# Mutating a nanobody against a rice dirigent protein

Target, a dirigent protein from Oryza: MARGLAVMSVLLFVLATTTKADMEGRSRPNALGNSLVPTHLHFYFHDKVTSPSPSAVRVVNPPNNTSLTFLGMVVVMDDPLTERPDPASKLVGHAQGMYVSSDQARIGFLQAMNIVLTAGSYNGSVVIVLGSNHISDIIHEMPILGGTGHFRFARGYAQARTYFLDPNGLDAIVEYNVYVFH

Starting nanobody, numbered sequentially along the chain: QVQLVESGGGSVQAGGSLRLSCAASGQIGGIIAMGWFRQAPGKEREGVAALIIIYGKGYYADSVKGRFTVSLDNAKNTVYLQMNSLKPEDTALYYCAANKNGRLGVFKPEEYDYWGQGTQVTVSA

Predicted structure:
Amino acid sequence: MARGLAVMSVLLFVLATTTKADMEGRSRPNALGNSLVPTHLHFYFHDKVTSPSPSAVRVVNPPNNTSLTFLGMVVVMDDPLTERPDPASKLVGHAQGMYVSSDQARIGFLQAMNIVLTAGSYNGSVVIVLGSNHISDIIHEMPILGGTGHFRFARGYAQARTYFLDPNGLDAIVEYNVYVFH
Amino acid sequence: QVQLVESGGGSVQAGGSLRLSCAASGQIGGIIAMGWFRQAPGKEREGVAALIIIYGKGYYADSVKGRFTVSLDNAKNTVYLQMNSLKPEDTALYYCAANKNGRLGVFKPEEYDYWGQGTQVTVSA
């Protein structure tokens, strides 16, 4: 329950409060005022599956079955994040985690990853994404469930848009716009 | 083992439409791409359209772009080729093909491991 109950005013007078739904807080409490204006992160995510130097590795094959959905496939990734779509442009972080084929009717993934920032004002901070990703959608929205460093207790959302699909392989470049309330 | 069975071919007048079907059966898990190829008498087999399954993304030869559409019905494990505004030069034997072995040029026949027997499309003037 929580805590959102503590309306802004008087409870500041009382120290040691604590948070909503599992809550949010003070105390170094939650910075309620700042969560109204998101931090905008923008970068290009490079999923290199079939390149000579792959960044994503299939660790569980889809079962040899009668379906085209890839259900049961697990891929583990450490994908570079760059400032521009060019893979030689400035490296700004890494997306580290997995995507798991988990839809019986179409191609759909549970995507779980840490967006680890290695450049800029938030160098060393992590944003956590866990969401549903249907690759065929024009924009793939996934929630931000937390973070570390500058993004401790963060919430928000990420919007992914496919920038390039290699017609001669499985490599992809995906544009991310990430809106973090912290 | 993958079996591919084409259907939907036939004769139609120029400007008409046909929809080809390619039903996939057997051990079809892990098929990366399914392609449509055609061969007219006296000519080389050429790529027409292809679907990269995991991305749901269709690719088209310039000669058919805007007129043909490839799609997938996951419930039936069937890929379709919708052919609109047909021309006499579209007359050919149309083949469905599937790739499980990895990266390829989507229009390179040598990169496809499994082939159907073909279905005839005849477009009269």

Every structure here, and every gain, loss or tie, comes from computation rather than measurement.

1. L104->I, in CDR3, leaves computed binding about where it was. The leucine only grazes the target's N168 and G169, and the isoleucine is just as marginal beside P167 and N168. Exchanging similar hydrophobic side chains at the edge of the interface seems to matter little, and the starting design remains the reference.

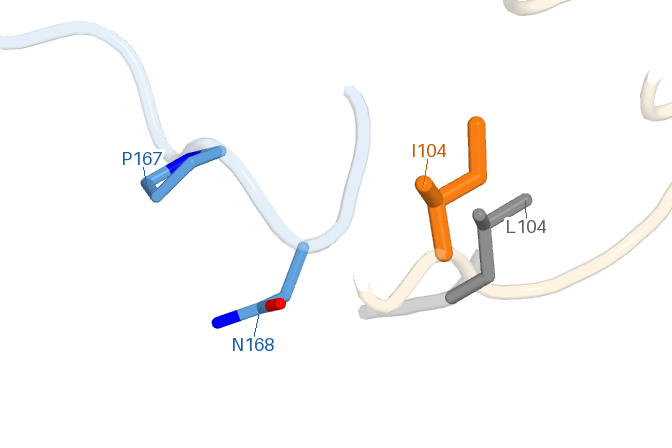
L104->I near the target's P167 and N168, with the old side chain in gray, the new one in orange and target residues in blue. Throughout, dashed lines are the polar contacts of just the one model drawn; the text goes by what most predictions agree on, which may be fewer bonds.

2. Y59->L in CDR2, together with L104->N in CDR3, is predicted to impair binding. In the reference, Y59 rests on the target's P167, a favorable pairing of aromatic ring and proline, while L104 hardly reaches the target. The variant has no reliable modelled pose. Losing the ring is a plausible cause, but the two mutations cannot be separated, and neither is kept.

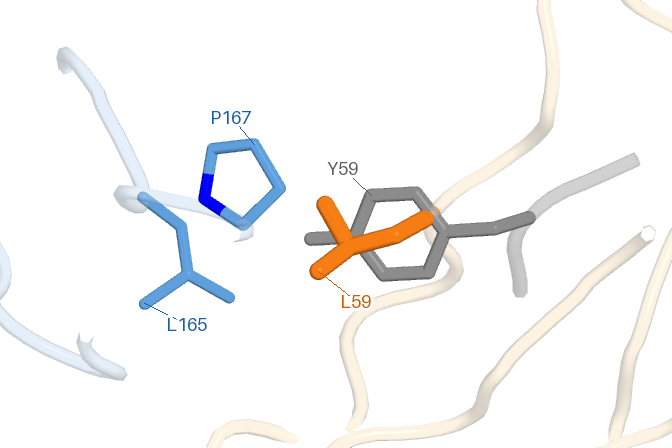
Y59->L with the target's L165 and P167.

3. G29->K, in CDR1, is expected to hurt badly. The glycine makes a backbone-to-backbone hydrogen bond with the target's N65, and with lysine the complex cannot be modelled with confidence. Glycine allows close approaches and backbone angles that most residues resist, and this loop may depend on that freedom.

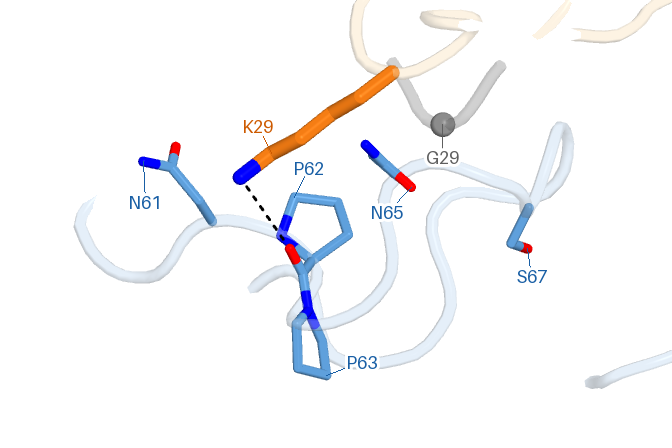
G29->K with the target's N61, P62, P63, N65 and S67.

4. With G29->Y, computed binding goes down sharply. The glycine's backbone bond to the target's N65 again gives way to an uncertain pose. Since a neutral ring fares as poorly as lysine, charge alone is unlikely to be the problem. The glycine stays.

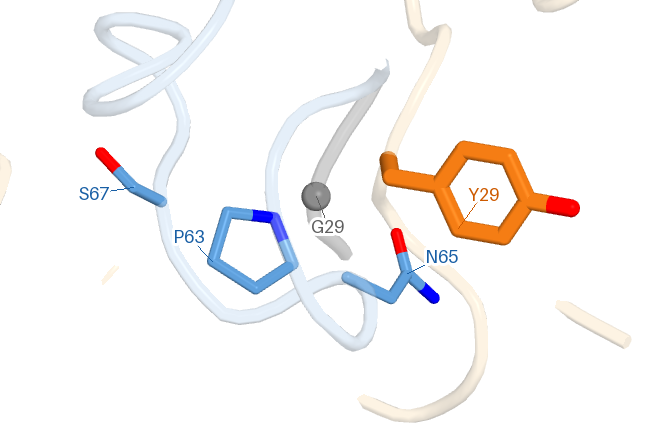
G29->Y with the target's P63, N65 and S67.

5. Y55->H in CDR2, paired with V106->P in CDR3, ranks better and becomes the reference. The tyrosine lay against the target's I135, L165 and L170 and hydrogen bonded to the L170 backbone, whereas the smaller histidine keeps only L165. The proline settles against the target's P167 and N168, which valine merely brushed, and may also stiffen CDR3. Elsewhere, the binder's I28 and G29 shift their backbone bonds from the target's N65 to N64, and the binder's I53 picks up the target's L68. Either mutation could be behind the gain.

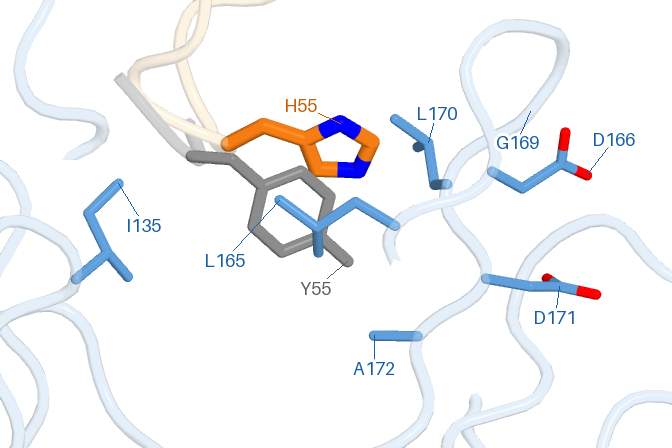
Y55->H with target residues including I135, L165 and L170.

6. L104->I, on the new reference, makes no real difference to predicted binding. Isoleucine now sits against the target's N168, G169 and L170, where leucine made only glancing contact with that loop. However, the binder's I28 and G29 lose their backbone bonds to the target's N64. The gain and loss may cancel, and L104 is retained.

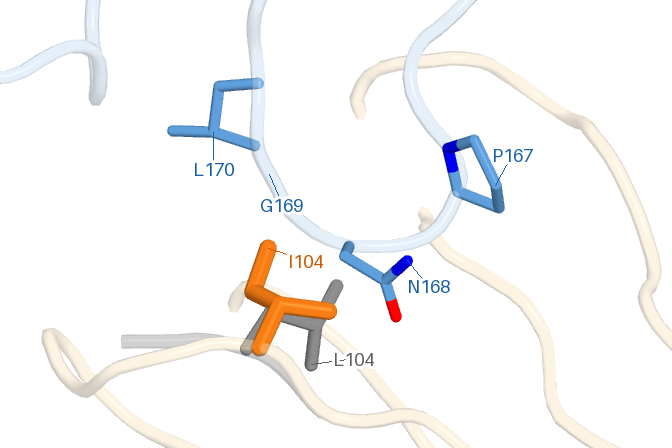
L104->I with the target's P167, N168, G169 and L170.

7. I32->E, in CDR1, is predicted to improve binding. The isoleucine scarcely met the target's F70 and L170. Glutamate forms a salt bridge with R58, on a target strand, and also lies against F70. The likely benefit is that an underused hydrophobic side chain gives way to one whose negative tip meets a positive partner while its carbon stem still packs. E32 is carried forward.

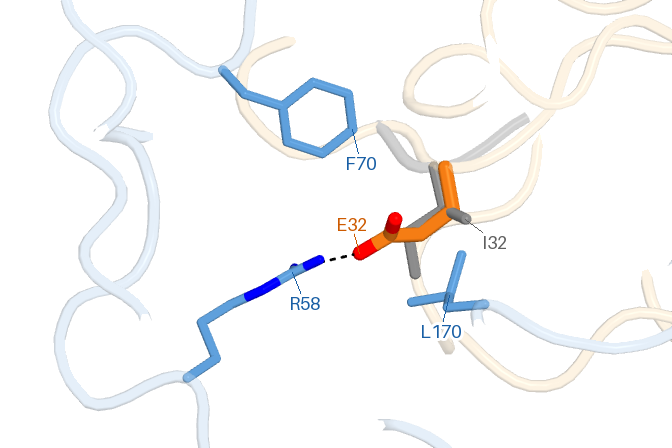
I32->E with the target's R58, F70 and L170.

8. The variant combining G29->R in CDR1 with I54->L in CDR2 ranks far worse. In the reference, G29 bonds to the backbone of the target's N64, and I54 nestles against a hydrophobic cluster of the target's F70, M73 and F109. No dependable pose emerges for the variant. The earlier results at position 29 make arginine a sufficient suspect, so this says little about leucine at 54. Both mutations are dropped.

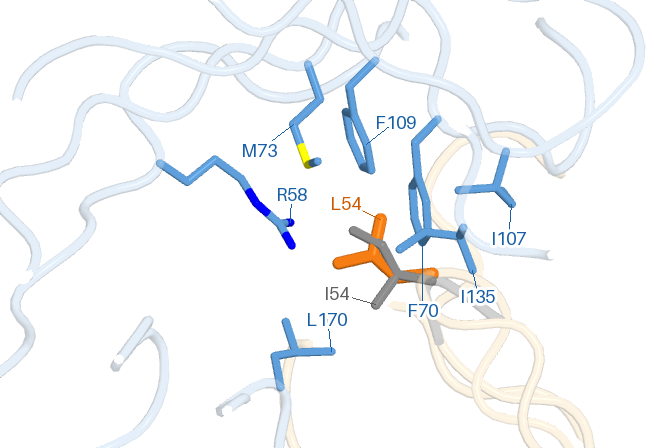
I54->L with target residues including F70, M73 and F109.

9. H55->Y in CDR2, along with G105->N in CDR3, is predicted to bind more weakly. Histidine here touches the target's L165 and L170, and tyrosine adds A172 and a hydrogen bond to the L170 backbone. The binder's residue 105 only skims the target's N168, as either glycine or asparagine. The binder's I28 and N77 also gain contacts, so the contacts do not explain the decline. The cost could come from either mutation, and the reference stands.

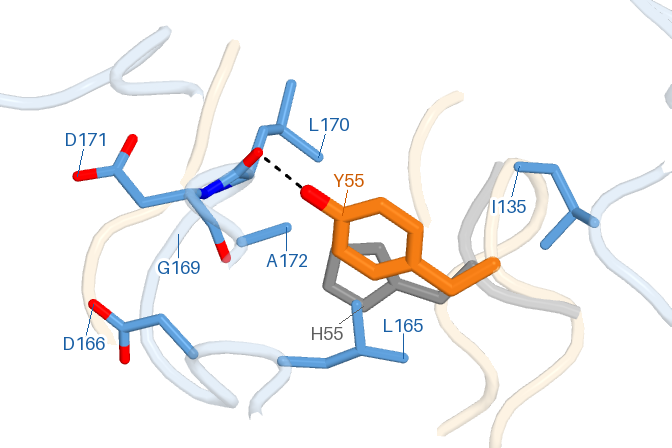
H55->Y with target residues including L165, L170 and A172.

10. Computed binding goes up with G30->Q, in CDR1. The glycine had only faint contact with the target's P62 and F70. Glutamine lies along the target's P62 and N64 and hydrogen bonds to the P62 backbone, and a long side chain with an amide tip plausibly suits this exposed loop. The framework shifts too: the binder's N74 trades the target's T69 and A105 for R106 and a bond to the L68 backbone, the binder's A75 meets the target's A105, and the binder's L72 leaves the target's L68. This variant is the new reference.

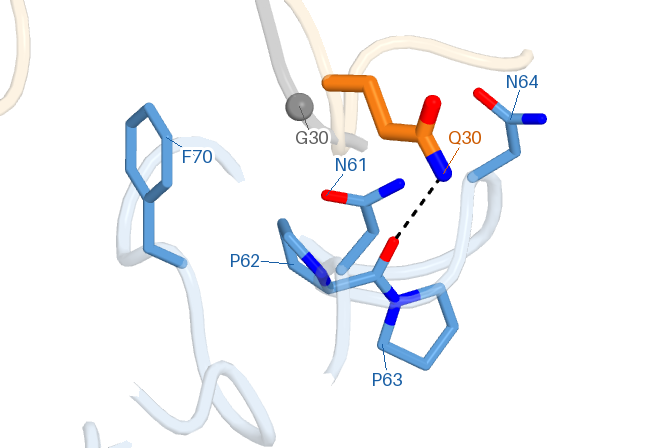
G30->Q with the target's N61, P62, P63, N64 and F70.

11. G29->L is predicted to impair binding severely. The glycine now bonds to the backbones of both N64 and T66 on the target, and leucine leaves the model without a trustworthy pose. A hydrophobic side chain appears to be no answer to this snug backbone pairing.

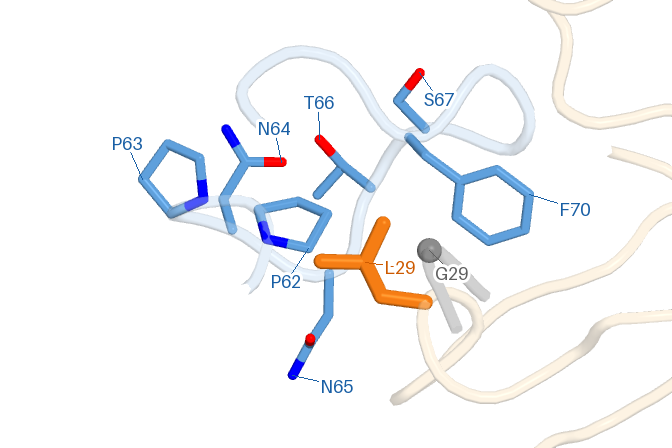
G29->L with the target's P62 to S67 and F70.

12. The variant with G29->S ranks much worse. In place of glycine's bonds to the target's N64 and T66, serine touches P62 and hydrogen bonds with N65. Its binder neighbors pay for this: Q27 and I28 lose their hold on the target's N64, and Q30 loses its bond to P62. New contacts from the binder's I28 and Y59 apparently do not compensate. Even a small side chain can rearrange this loop, so G29 stays.

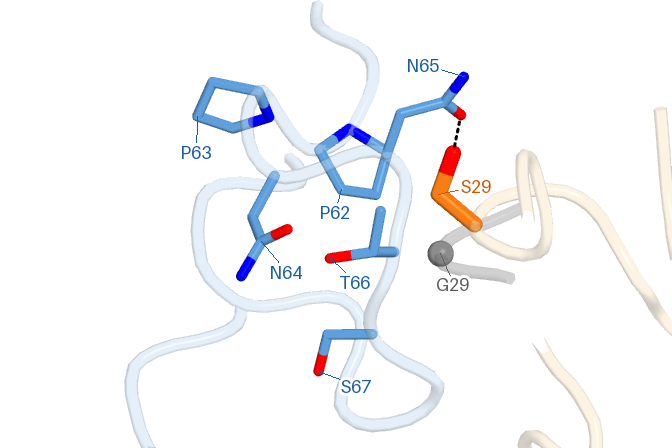
G29->S with the target's P62 to S67.

13. Q30->I is expected to hurt a great deal. Glutamine's contacts with the target's P62 and N64 vanish, and isoleucine finds no lasting partner. The binder's I28 and G29 also lose their backbone bonds to N64, with I28 slipping back to the target's N65. Isoleucine has no polar tip, and its branching near the backbone may distort the loop, which could explain so large a drop. Q30 is kept.

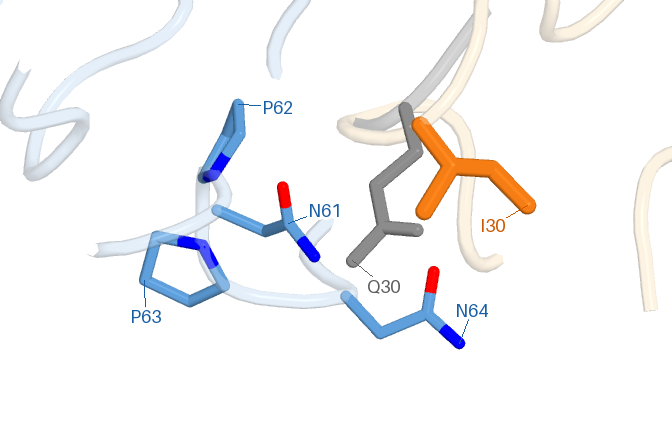
Q30->I with the target's N61, P62, P63 and N64.

14. G29->Y, on the current reference, is predicted to bind more weakly. This time a pose is available, with the ring lying on the target's P62 and N64. Glycine's backbone bonds are gone, as are the binder's Q27 and I28 contacts with N64 and Q30's bond to P62. The new packing, even with some gains elsewhere, seems a poor trade for those hydrogen bonds.

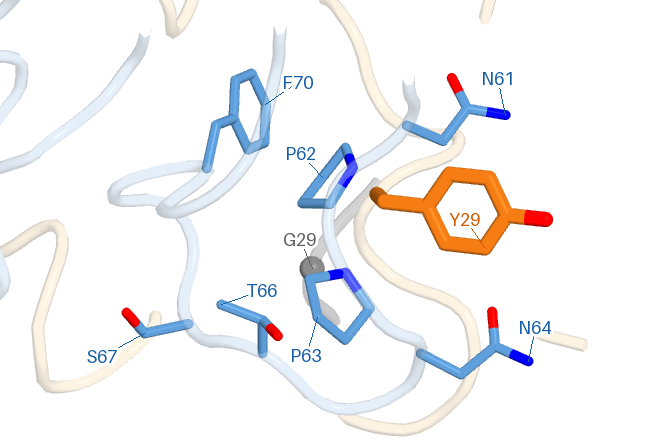
G29->Y with target residues including P62, N64 and T66.

15. G29->N ranks about level with the reference. Asparagine gives up glycine's backbone bonds and disturbs the binder's Q27, I28 and Q30 much as serine and tyrosine did. However, it lies along the target's P62, P63 and N64 and makes its own hydrogen bond to the P62 backbone, replacing the one Q30 loses. Asparagine also adopts glycine-like backbone angles more readily than most residues. Either feature may explain the tie, and the reference is unchanged.

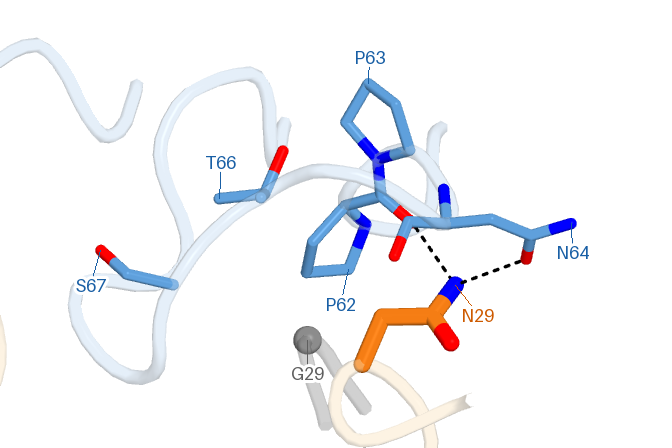
G29->N with the target's P62, P63, N64, T66 and S67.

16. With Q30->Y and I31->A together in CDR1, computed binding falls steeply. The variant removes both the glutamine that bonds to the target's P62 and the isoleucine that leans on the target's L68, and its pose is too uncertain to read. Either loss could matter, and neither mutation is adopted.

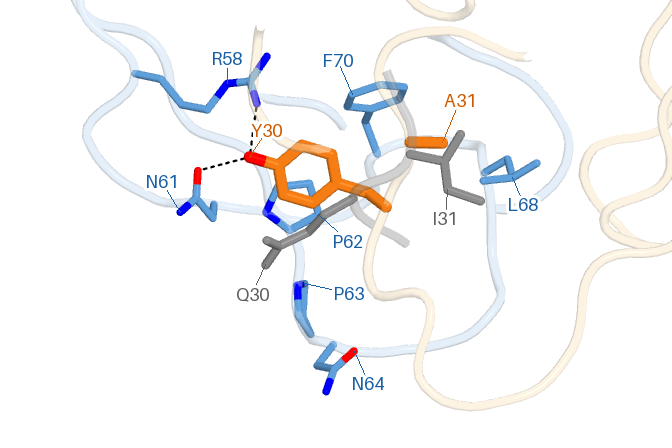
Q30->Y and I31->A with target residues including P62, N64, L68 and F70.

The best design is the variant from step 10, carrying G30->Q, I32->E, Y55->H and V106->P. It ranks far better than the start, and its modelled interface is moderately confident.

Final nanobody: QVQLVESGGGSVQAGGSLRLSCAASGQIGQIEAMGWFRQAPGKEREGVAALIIIHGKGYYADSVKGRFTVSLDNAKNTVYLQMNSLKPEDTALYYCAANKNGRLGPFKPEEYDYWGQGTQVTVSA

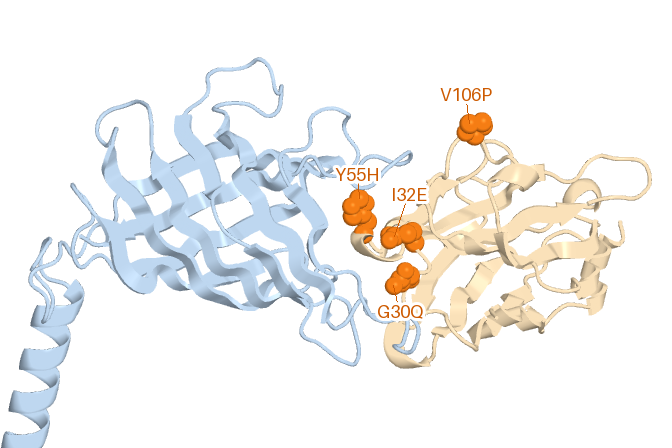
The whole final complex, with the target in pale blue, the binder in pale orange and side chains that differ from the start as orange spheres.

Against this target, the predictions favor a CDR1 that pairs backbone to backbone with the target's N64 and T66. Glycine at binder position 29 serves this well, and asparagine is the only replacement tried that holds level. The clearest gains are polar side chains with a specific partner: glutamine at binder position 30 for the target's P62 backbone, and glutamate at 32 for the target's R58.

Hydrophobic packing carries much of the rest in the model. The binder's I28, I31 and I53 gather on the target's L68, while I53 and I54 cover F70, with I54 also reaching M73 and F109. The binder's H55 and K57 meet the target's L165, H55 also packs and hydrogen bonds at L170, and I52 and Y59 rest on P167. Framework residues N74, A75 and N77 add hydrogen bonds to the target backbone at L68 and A105. None of these positions was changed alone, so their ideal side chains remain open. H55 and the binder's P106 are favored as a pair, although the proline is not among the final model's main contacts, and leucine and isoleucine do equally well at binder position 104.

The predictions argue against lysine, leucine, serine or tyrosine at binder position 29, and probably arginine, as well as isoleucine at 30. They also advise caution with any mutation that adds contacts of its own while costing CDR1 its hydrogen bonds to the target's loop.